Mutations in a minibinder against a DUF1905 domain-containing protein

Target, a DUF1905 domain-containing protein: MKFVSQLTVVEADNAGIVVPAEVVDSLNGGKHPKVSVTLNGFTYRSSIASMGGQYLIPCSKARRTEGKLEVDVPYEIEIALDTAPREVEIPEELAAHFAEHPAVKAAWDAMSYSNQLRLVTPALNAKKPETRARNIEKIIAQLAGN

Starting binder: SPYSKYFLSDEENRRLAEDLFEELRQTIISLGLVRELKYYESKYKKAKKKTGEILYFSVLQSVQDFESFLAKRNQ

Backbone model:
């Protein structure tokens, strides 16, 4: 769905994209729809929330910086319902192991997002190859013990 | 207005915010990010004193800021 709108300041450092009520209704995503939002060549994930009789898509300070977005400037905005689950970035080495070991993949898929993130973040942040490899082997060992 | 059918009550907004913030909090704790935990907890406590709409809106933005923070660390 496409429309023209702008960001408005809500409170302190809080800002949101104003969404026309007819757009919210046409989206048919329920009371708190999760959406993918594209404007100014920048895409991010958010939700539609109500505020003071209006619908807004929260757009954090970090997101405004990343998209080079200005408050009270008109943009062409595209939104779509976001039904995809949150997914953790998987190191290539771990993905390769999952491809060869379906039971390890199944154990990974059974974990919550926060636990998946906890396991992979040390490997993703490792600067040395030996540290990355050790962290990945630790993940594999834990998943294989299920 | 005829479009108000999608508005959440104050109680609904607070419940959504509380659930979402607890998920964020557990993620930050599991990563051992003590400084970030203190920052986001302080922001939550301030927003909790306001309306449920402001609280939920604030938590949604905190999730976005934290996801951006993690993306930068993973680069």
């Amino acid at each position: 769905m496409k429309f023209v709108s702008q960001l408005t300041v809500v409170e302190a450092d809080n800002a949101g994209i104003v969404v026309p009520a007819e757009v919210v209704d046409s989206l048919n995503g329920g009371k708190h729809p999760k959406v993918s939002v594209t404007l100014n060549g920048f895409t991010y994930r958010s939700s539609i929330a109500s505020m003071g009789g209006q619908y807004l898509i929260p757009c954090s300070k970090a997101r405004r910086t990343e998209g080079k977005l200005e408050v009270d400037v008109p943009y062409e905005i595209e939104i779509a319902l976001d039904t995809a689950p949150r997914e953790v970035e998987i190191p290539e080495e771990l993905a390769a192991h999952f491809a060869e070991h379906p039971a390890v993949k199944a154990a990974w898929d059974a974990m919550s997002y926060s636990n998946q993130l906890r396991l992979v973040t040390p490997a993703l942040n490792a600067k040395k190859p030996e540290t990355r490899a050790r962290n990945i082997e630790k993940i594999i060992a834990q998943l294989a013990g299920n | 207005s005829p479009y108000s059918k999608y508005f959440l009550s104050d109680e609904e907004n607070r419940r959504l915010a509380e659930d979402l913030f607890e998920e964020l909090r557990q993620t930050i704790i599991s990563l051992g990010l003590v400084r970030e935990l203190k920052y986001y907890e302080s922001k939550y406590k301030k927003a909790k004193k306001k309306t449920g709409e402001i609280l939920y809106f604030s938590v949604l933005q905190s999730v976005q800021d934290f996801e951006s923070f993690l993306a930068k660390r993973n680069q």

Every structure and binding effect described here is a computational prediction rather than a measurement.

1. Gln64Met is likely a setback for predicted binding compared with the starting binder, which serves as the reference. In the binder's third helix, Gln64 hydrogen-bonds to target Ser46 and to the backbone of target Pro58 and Ser60. Methionine still lies against target Tyr44, Ser60 and Arg63 but makes none of these bonds. This suggests that filling the site is not enough without the polar amide, and the mutation is dropped.

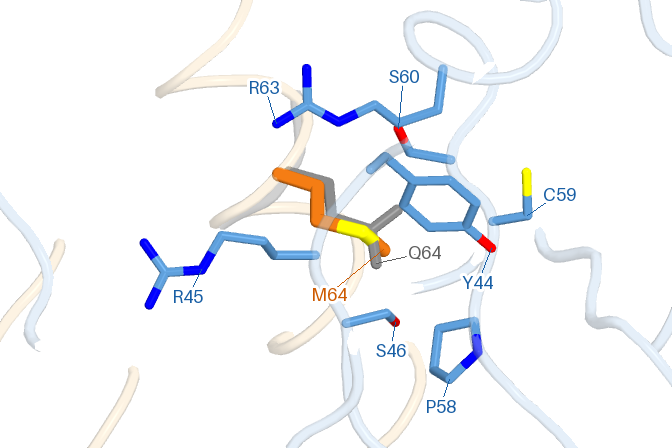
Gln64Met near target Tyr44, Ser46, Pro58 and Ser60, with the old side chain in gray, the new one in orange and target residues in blue. Throughout, dashed lines are the polar contacts of just the one model drawn; the discussion ignores those that don't recur across predictions.

2. Phe7Gln+Gln64Asn, applied to the reference, yields a much looser predicted binder. Binder Phe7, in the N-terminal loop, rests on target Ser50, Gly53 and Tyr55, whereas glutamine only grazes Ser50. Binder Asn64 keeps an amide but is one carbon shorter, and it bonds to target Arg63 in place of Ser46 and the backbone. Insufficient reach is a plausible cause, though the two mutations cannot be separated. Neither is kept.

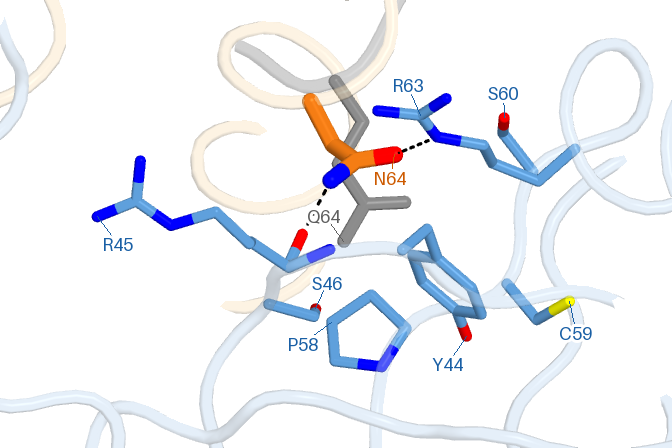
Gln64Asn with target Tyr44, Ser46, Pro58, Ser60 and Arg63.

3. The Ile54Met candidate is predicted to bind about as tightly as the reference. Binder Ile54, in the third helix, contacts target Met51, and the longer, more flexible methionine also reaches target Val10 and Glu11. Meanwhile binder Gln61 loses its packing against target Pro58 and Cys59, which may offset the added contact. The reference stays as it is.

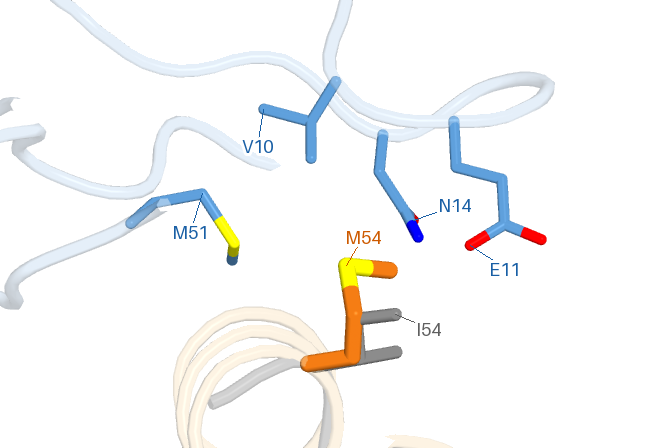
Ile54Met beside target Val10, Glu11, Asn14 and Met51.

4. Under Ser68Gln, the binder's computed affinity moves downward. Ser68, late in the binder's third helix, hydrogen-bonds to target Glu66. Glutamine gives up that bond and leans on target Ala62, whose backbone loses a hydrogen bond with binder Asp65. The short hydroxyl appears to suit this spacing better than a long amide does, and serine is retained.

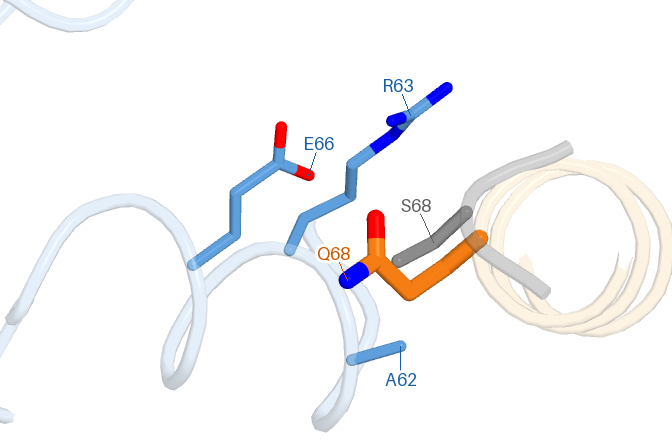
Ser68Gln with target Ala62, Arg63 and Glu66.

5. Against the target, Tyr3Ala+Ser30Glu makes for an essentially unchanged binder in the prediction. Alanine at binder loop position 3 loses contact with target Ala21 but preserves the backbone hydrogen bond to target Tyr55, which needs no particular side chain. In the binder's first helix, Glu30 lies against target Arg118 as serine did, forming no salt bridge despite the opposite charges. The pair is not carried forward.

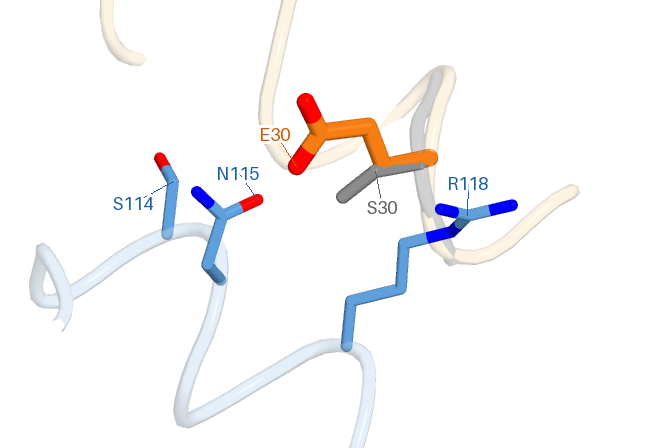
Ser30Glu near target Ser114, Asn115 and Arg118.

6. The Glu53Ala candidate, modelled in complex with the target, seems no different as a binder. Glu53, early in the binder's third helix, hydrogen-bonds to target Ser50 and the backbone of Gly52, while alanine retains only the contact with target Met51. Those bonds may earn little more than it costs to pull a carboxylate out of water. The reference keeps glutamate.

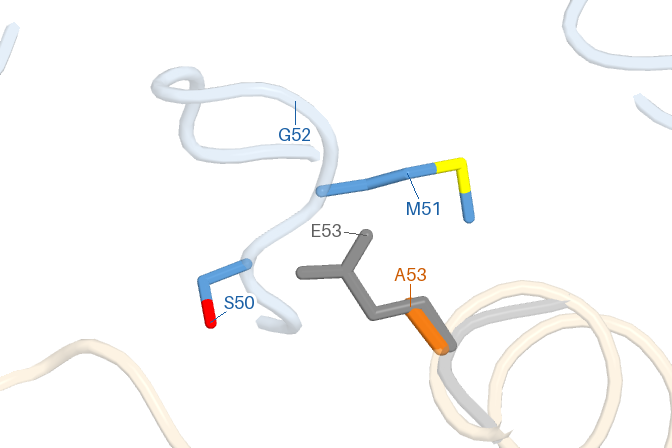
Glu53Ala beside target Ser50, Met51 and Gly52.

7. Ser58Ile is likely an improvement in predicted binding. At this position in the binder's third helix, both serine and isoleucine only brush target Asn14, so the contacts do not explain the gain. A larger nonpolar side chain might steady the binder's own fold, but that is conjecture. This candidate becomes the reference.

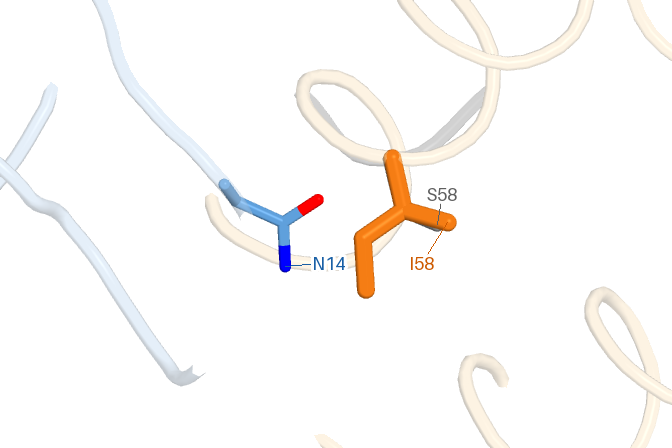
Ser58Ile next to target Asn14.

8. Phe57Tyr, applied to the new reference, is predicted to yield a far looser binder. Phe57 projects from the binder's third helix into a largely nonpolar patch formed by target Val10, Asn14, Ala15, Met51, Leu56 and Pro58. Tyrosine keeps most of these contacts and adds hydrogen bonds to the backbone of target Ala15 and Gly16, but it loses Asn14, and binder Gln61 comes away from target Pro58 and Cys59. Burying and accommodating the hydroxyl probably costs more than the new bonds return. Phenylalanine stays.

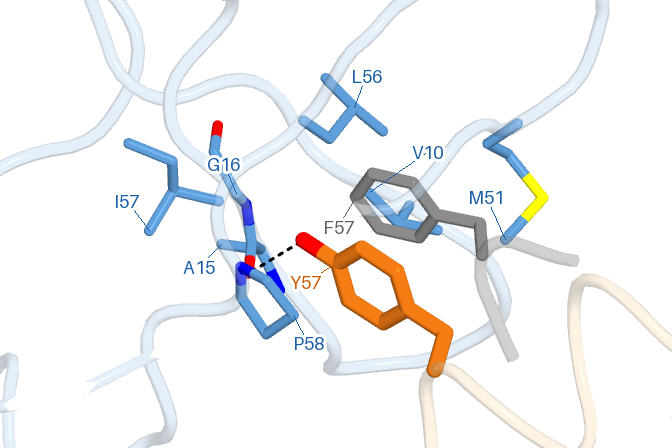
Phe57Tyr among target Val10, Ala15, Gly16, Met51, Leu56 and Pro58.

9. The Gln26Met candidate is expected to bind about as tightly as the reference. Position 26, in the binder's first helix, makes only glancing contact with target Ser114 with either side chain. Methionine apparently finds no surface against which to bury its nonpolar atoms, and it is not adopted.

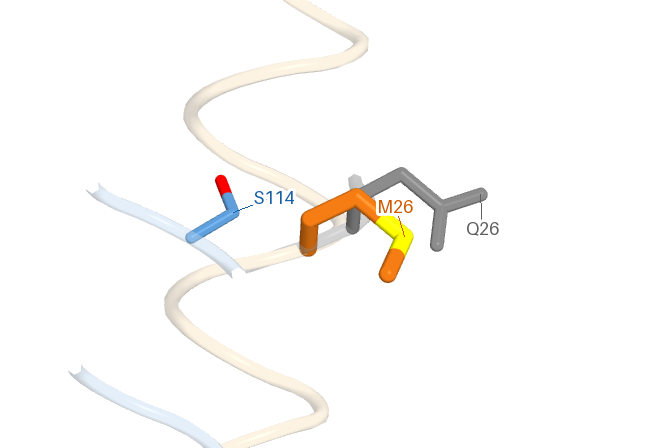
Gln26Met next to target Ser114.

10. Under Glu53Arg+Ser68Asp, predicted affinity falls steeply. The complex cannot be modelled reliably, so the new contacts are unknown. In the reference, binder Glu53 bonds to target Ser50 and Gly52, and binder Ser68 to target Glu66. Aspartate could repel that glutamate, while arginine brings extra bulk and a reversed charge to a position that tolerated alanine. Either or both could be responsible, and both are discarded.

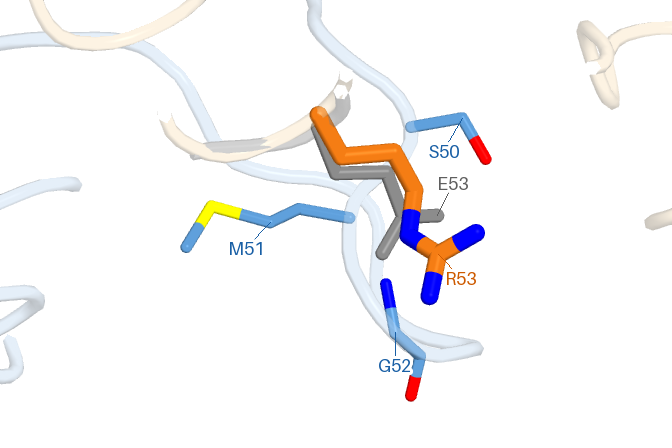
Glu53Arg with target Ser50, Met51 and Gly52.

11. Against the target, Ile54Val makes for a binder of much the same predicted strength. Valine is one methyl group smaller than isoleucine but similarly branched and nonpolar, and it maintains the contact with target Met51. That methyl group seems to contribute little. The reference is unchanged.

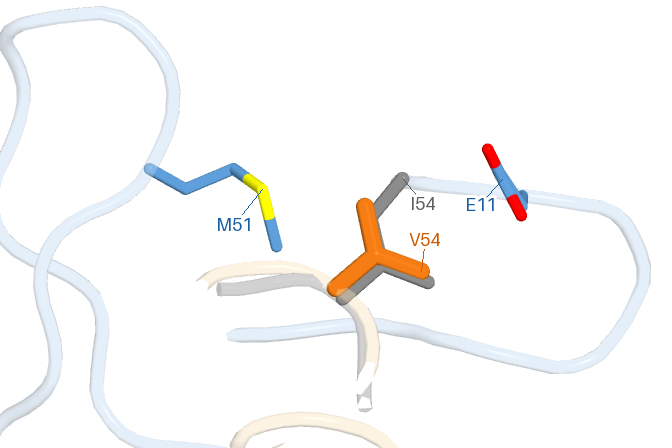
Ile54Val beside target Glu11 and Met51.

12. Modelled with the target, the Glu12Leu candidate appears to be a weaker binder. Glu12, in the binder's first helix, forms a salt bridge with target Lys31, whereas uncharged leucine finds no lasting contact. The salt bridge from binder Lys5 to target Asp25 also disappears. A new contact between binder Leu8 and target His32 apparently fails to make up for the lost charge pairing, and glutamate is kept.

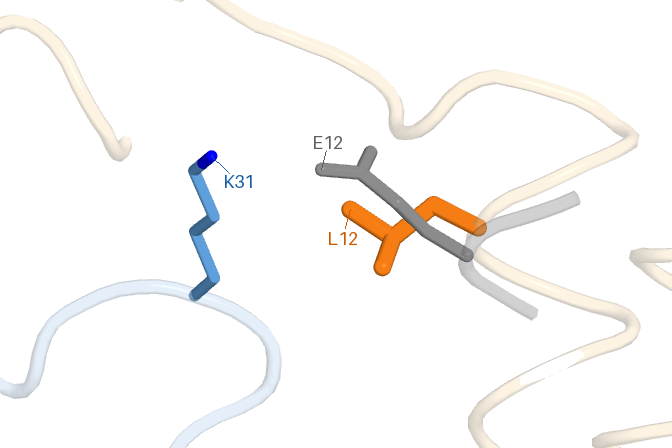
Glu12Leu near target Lys31.

13. Tyr3Leu+Gln61Trp is likely a wash for predicted binding. Binder Leu3 preserves the contact with target Ala21 and the backbone bond to target Tyr55. In the binder's third helix, Trp61 gives up glutamine's hydrogen bond to target Asn14, bonds to the backbone of target Ala15 and spreads over target Val10 and Glu11. Binder Phe57, in turn, trades target Val10 for Ala49 and Ser50. The large ring seems mainly to redistribute contacts, and neither mutation is retained.

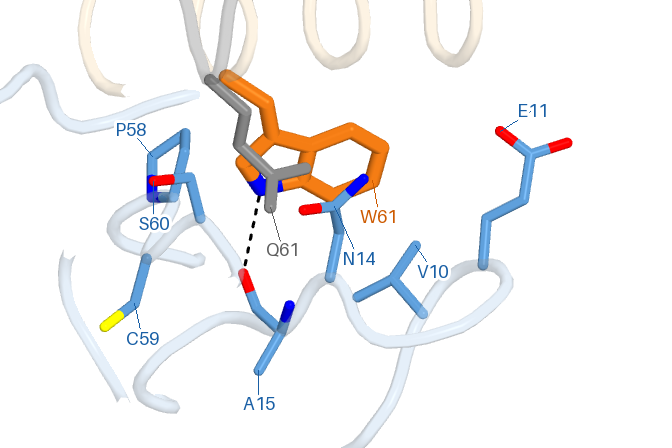
Gln61Trp among target Val10, Glu11, Asn14, Ala15 and Pro58.

14. Phe7Val+Leu70Phe yields a binder computed to be equivalent to the reference. Binder Val7 only skims target Ser50 and Tyr55, where phenylalanine lay firmly. Toward the end of the binder's third helix, Phe70 settles against target Leu117, which leucine hardly reached. A loss and a gain may cancel, or both may be small. The pair is set aside.

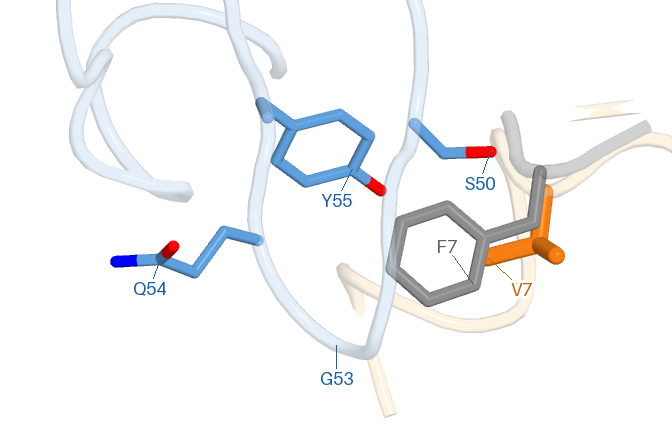
Phe7Val with target Ser50, Gly53, Gln54 and Tyr55.

15. The Ser4Gly+Ser30Ala candidate is predicted to hold the target about as tightly as the reference. Binder loop position 4 remains at the edge of target Tyr55, and binder Ala30 meets target Arg118 as serine did. Binder Ile54 also picks up a contact with target Glu11. Neither serine hydroxyl appears important, and the reference stands.

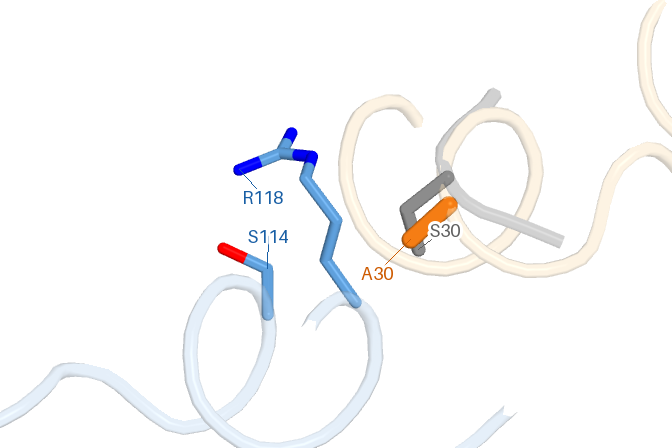
Ser30Ala near target Ser114 and Arg118.

16. Under Leu31Val+Lys50Tyr, modelled affinity hardly moves. Leu31, in the binder's first helix, touches target Leu117 and Thr121, and the shorter valine keeps only Leu117. In the loop before the binder's third helix, Tyr50 forfeits lysine's salt bridge with target Glu11. That bridge may be worth little, as is common for ion pairs exposed to water. Neither mutation goes forward.

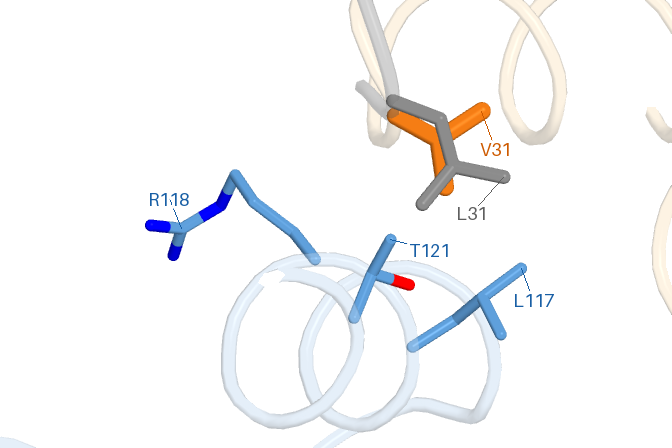
Leu31Val beside target Leu117, Arg118 and Thr121.

17. Against the target, Ser30Ala+Ile54Met makes for a better predicted binder. Binder Ala30 now contacts target Leu117 as well as Arg118, and binder Met54 extends from target Met51 to Val10, Glu11 and Asn14. Broader packing and alanine's preference for helices could both help. Neither mutation can take the credit alone: Ile54Met was neutral in the starting binder, which lacked Ile58, and Ser30Ala was neutral alongside Ser4Gly. Both join Ser58Ile in the new reference.

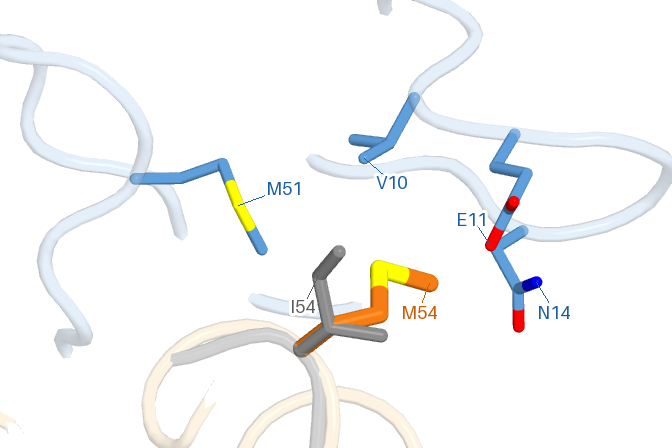
Ile54Met with target Val10, Glu11, Asn14 and Met51.

18. The Pro2Ile candidate, modelled in the complex, seems no different in strength. Neither side chain makes a persistent target contact from this spot near the binder's N-terminus, which fits the neutral result. Binder Ala30 loses touch with target Leu117, and binder Gln61 with target Pro58, at no evident cost. Proline remains.

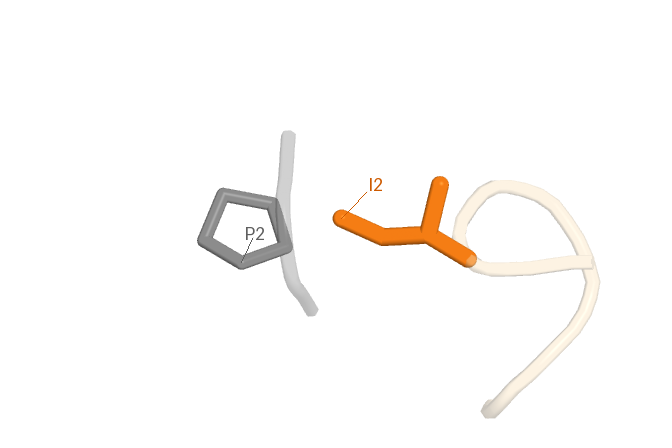
Pro2Ile, with the old binder laid onto the new pose and no target residue close enough to be drawn.

19. Leu16Phe+Gln64Glu is likely a major setback for predicted binding. Phe16, in the binder's first helix, rests on target His32 as leucine did. Binder Glu64 keeps the bonds to target Ser46 and the Ser60 backbone but loses the one to the Pro58 backbone, presumably because a carboxylate has no hydrogen to donate to a carbonyl. Contacts also shift in the binder's N-terminal loop, where Tyr3 lets go of target Ala21 and Tyr55. The lost donor fits the other results at position 64, although a contribution from Phe16 cannot be excluded. Both mutations are rejected.

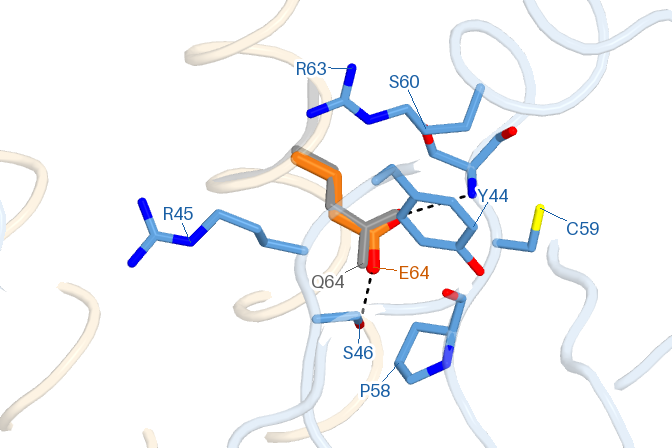
Gln64Glu with target Tyr44, Ser46, Pro58, Ser60 and Arg63.

The best design overall is candidate 17, which carries Ser30Ala+Ile54Met+Ser58Ile. It is predicted to bind better than the starting binder, and its interface is modelled with confidence.

Final binder: SPYSKYFLSDEENRRLAEDLFEELRQTIIALGLVRELKYYESKYKKAKKKTGEMLYFIVLQSVQDFESFLAKRNQ

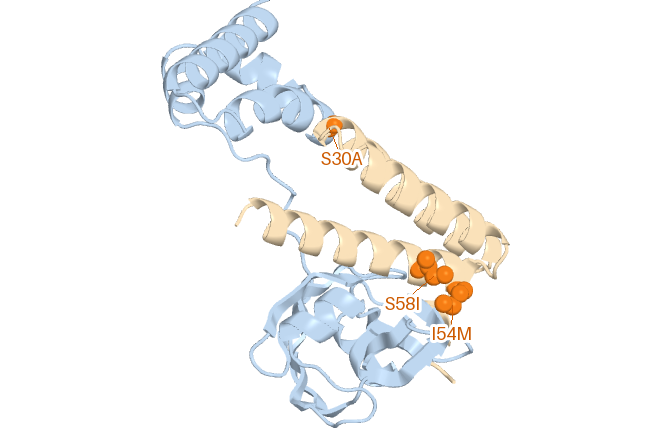
The whole final complex, with the target in pale blue, the binder in pale orange and the side chains from Ser30Ala+Ile54Met+Ser58Ile as orange spheres.

The predictions favor a binder anchored by its third helix, with Phe57 in the target's nonpolar patch around Met51, Leu56 and Pro58, and Gln64 bonded to target Ser46 and the backbone of Pro58 and Ser60. The first seems to need a ring without a hydroxyl, and the second both glutamine's length and its hydrogen-bond donor. They also favor a small hydroxyl at binder position 68, facing target Glu66, and an acidic side chain at binder position 12, facing target Lys31. The predicted gains come from nonpolar binder residues: Ile58, for reasons the contacts do not reveal, and Ala30 together with Met54.

Binder positions 2, 3, 4, 26, 31, 50 and 61 appear tolerant of the replacements tried, although most were changed only in pairs, and position 53 accepts alanine. The predictions argue against tyrosine at 57, replacing Gln64 or Ser68, removing the charge at 12, and combining Arg53 with Asp68. An added contact or hydrogen bond is not in itself a sign of tighter predicted binding to this target.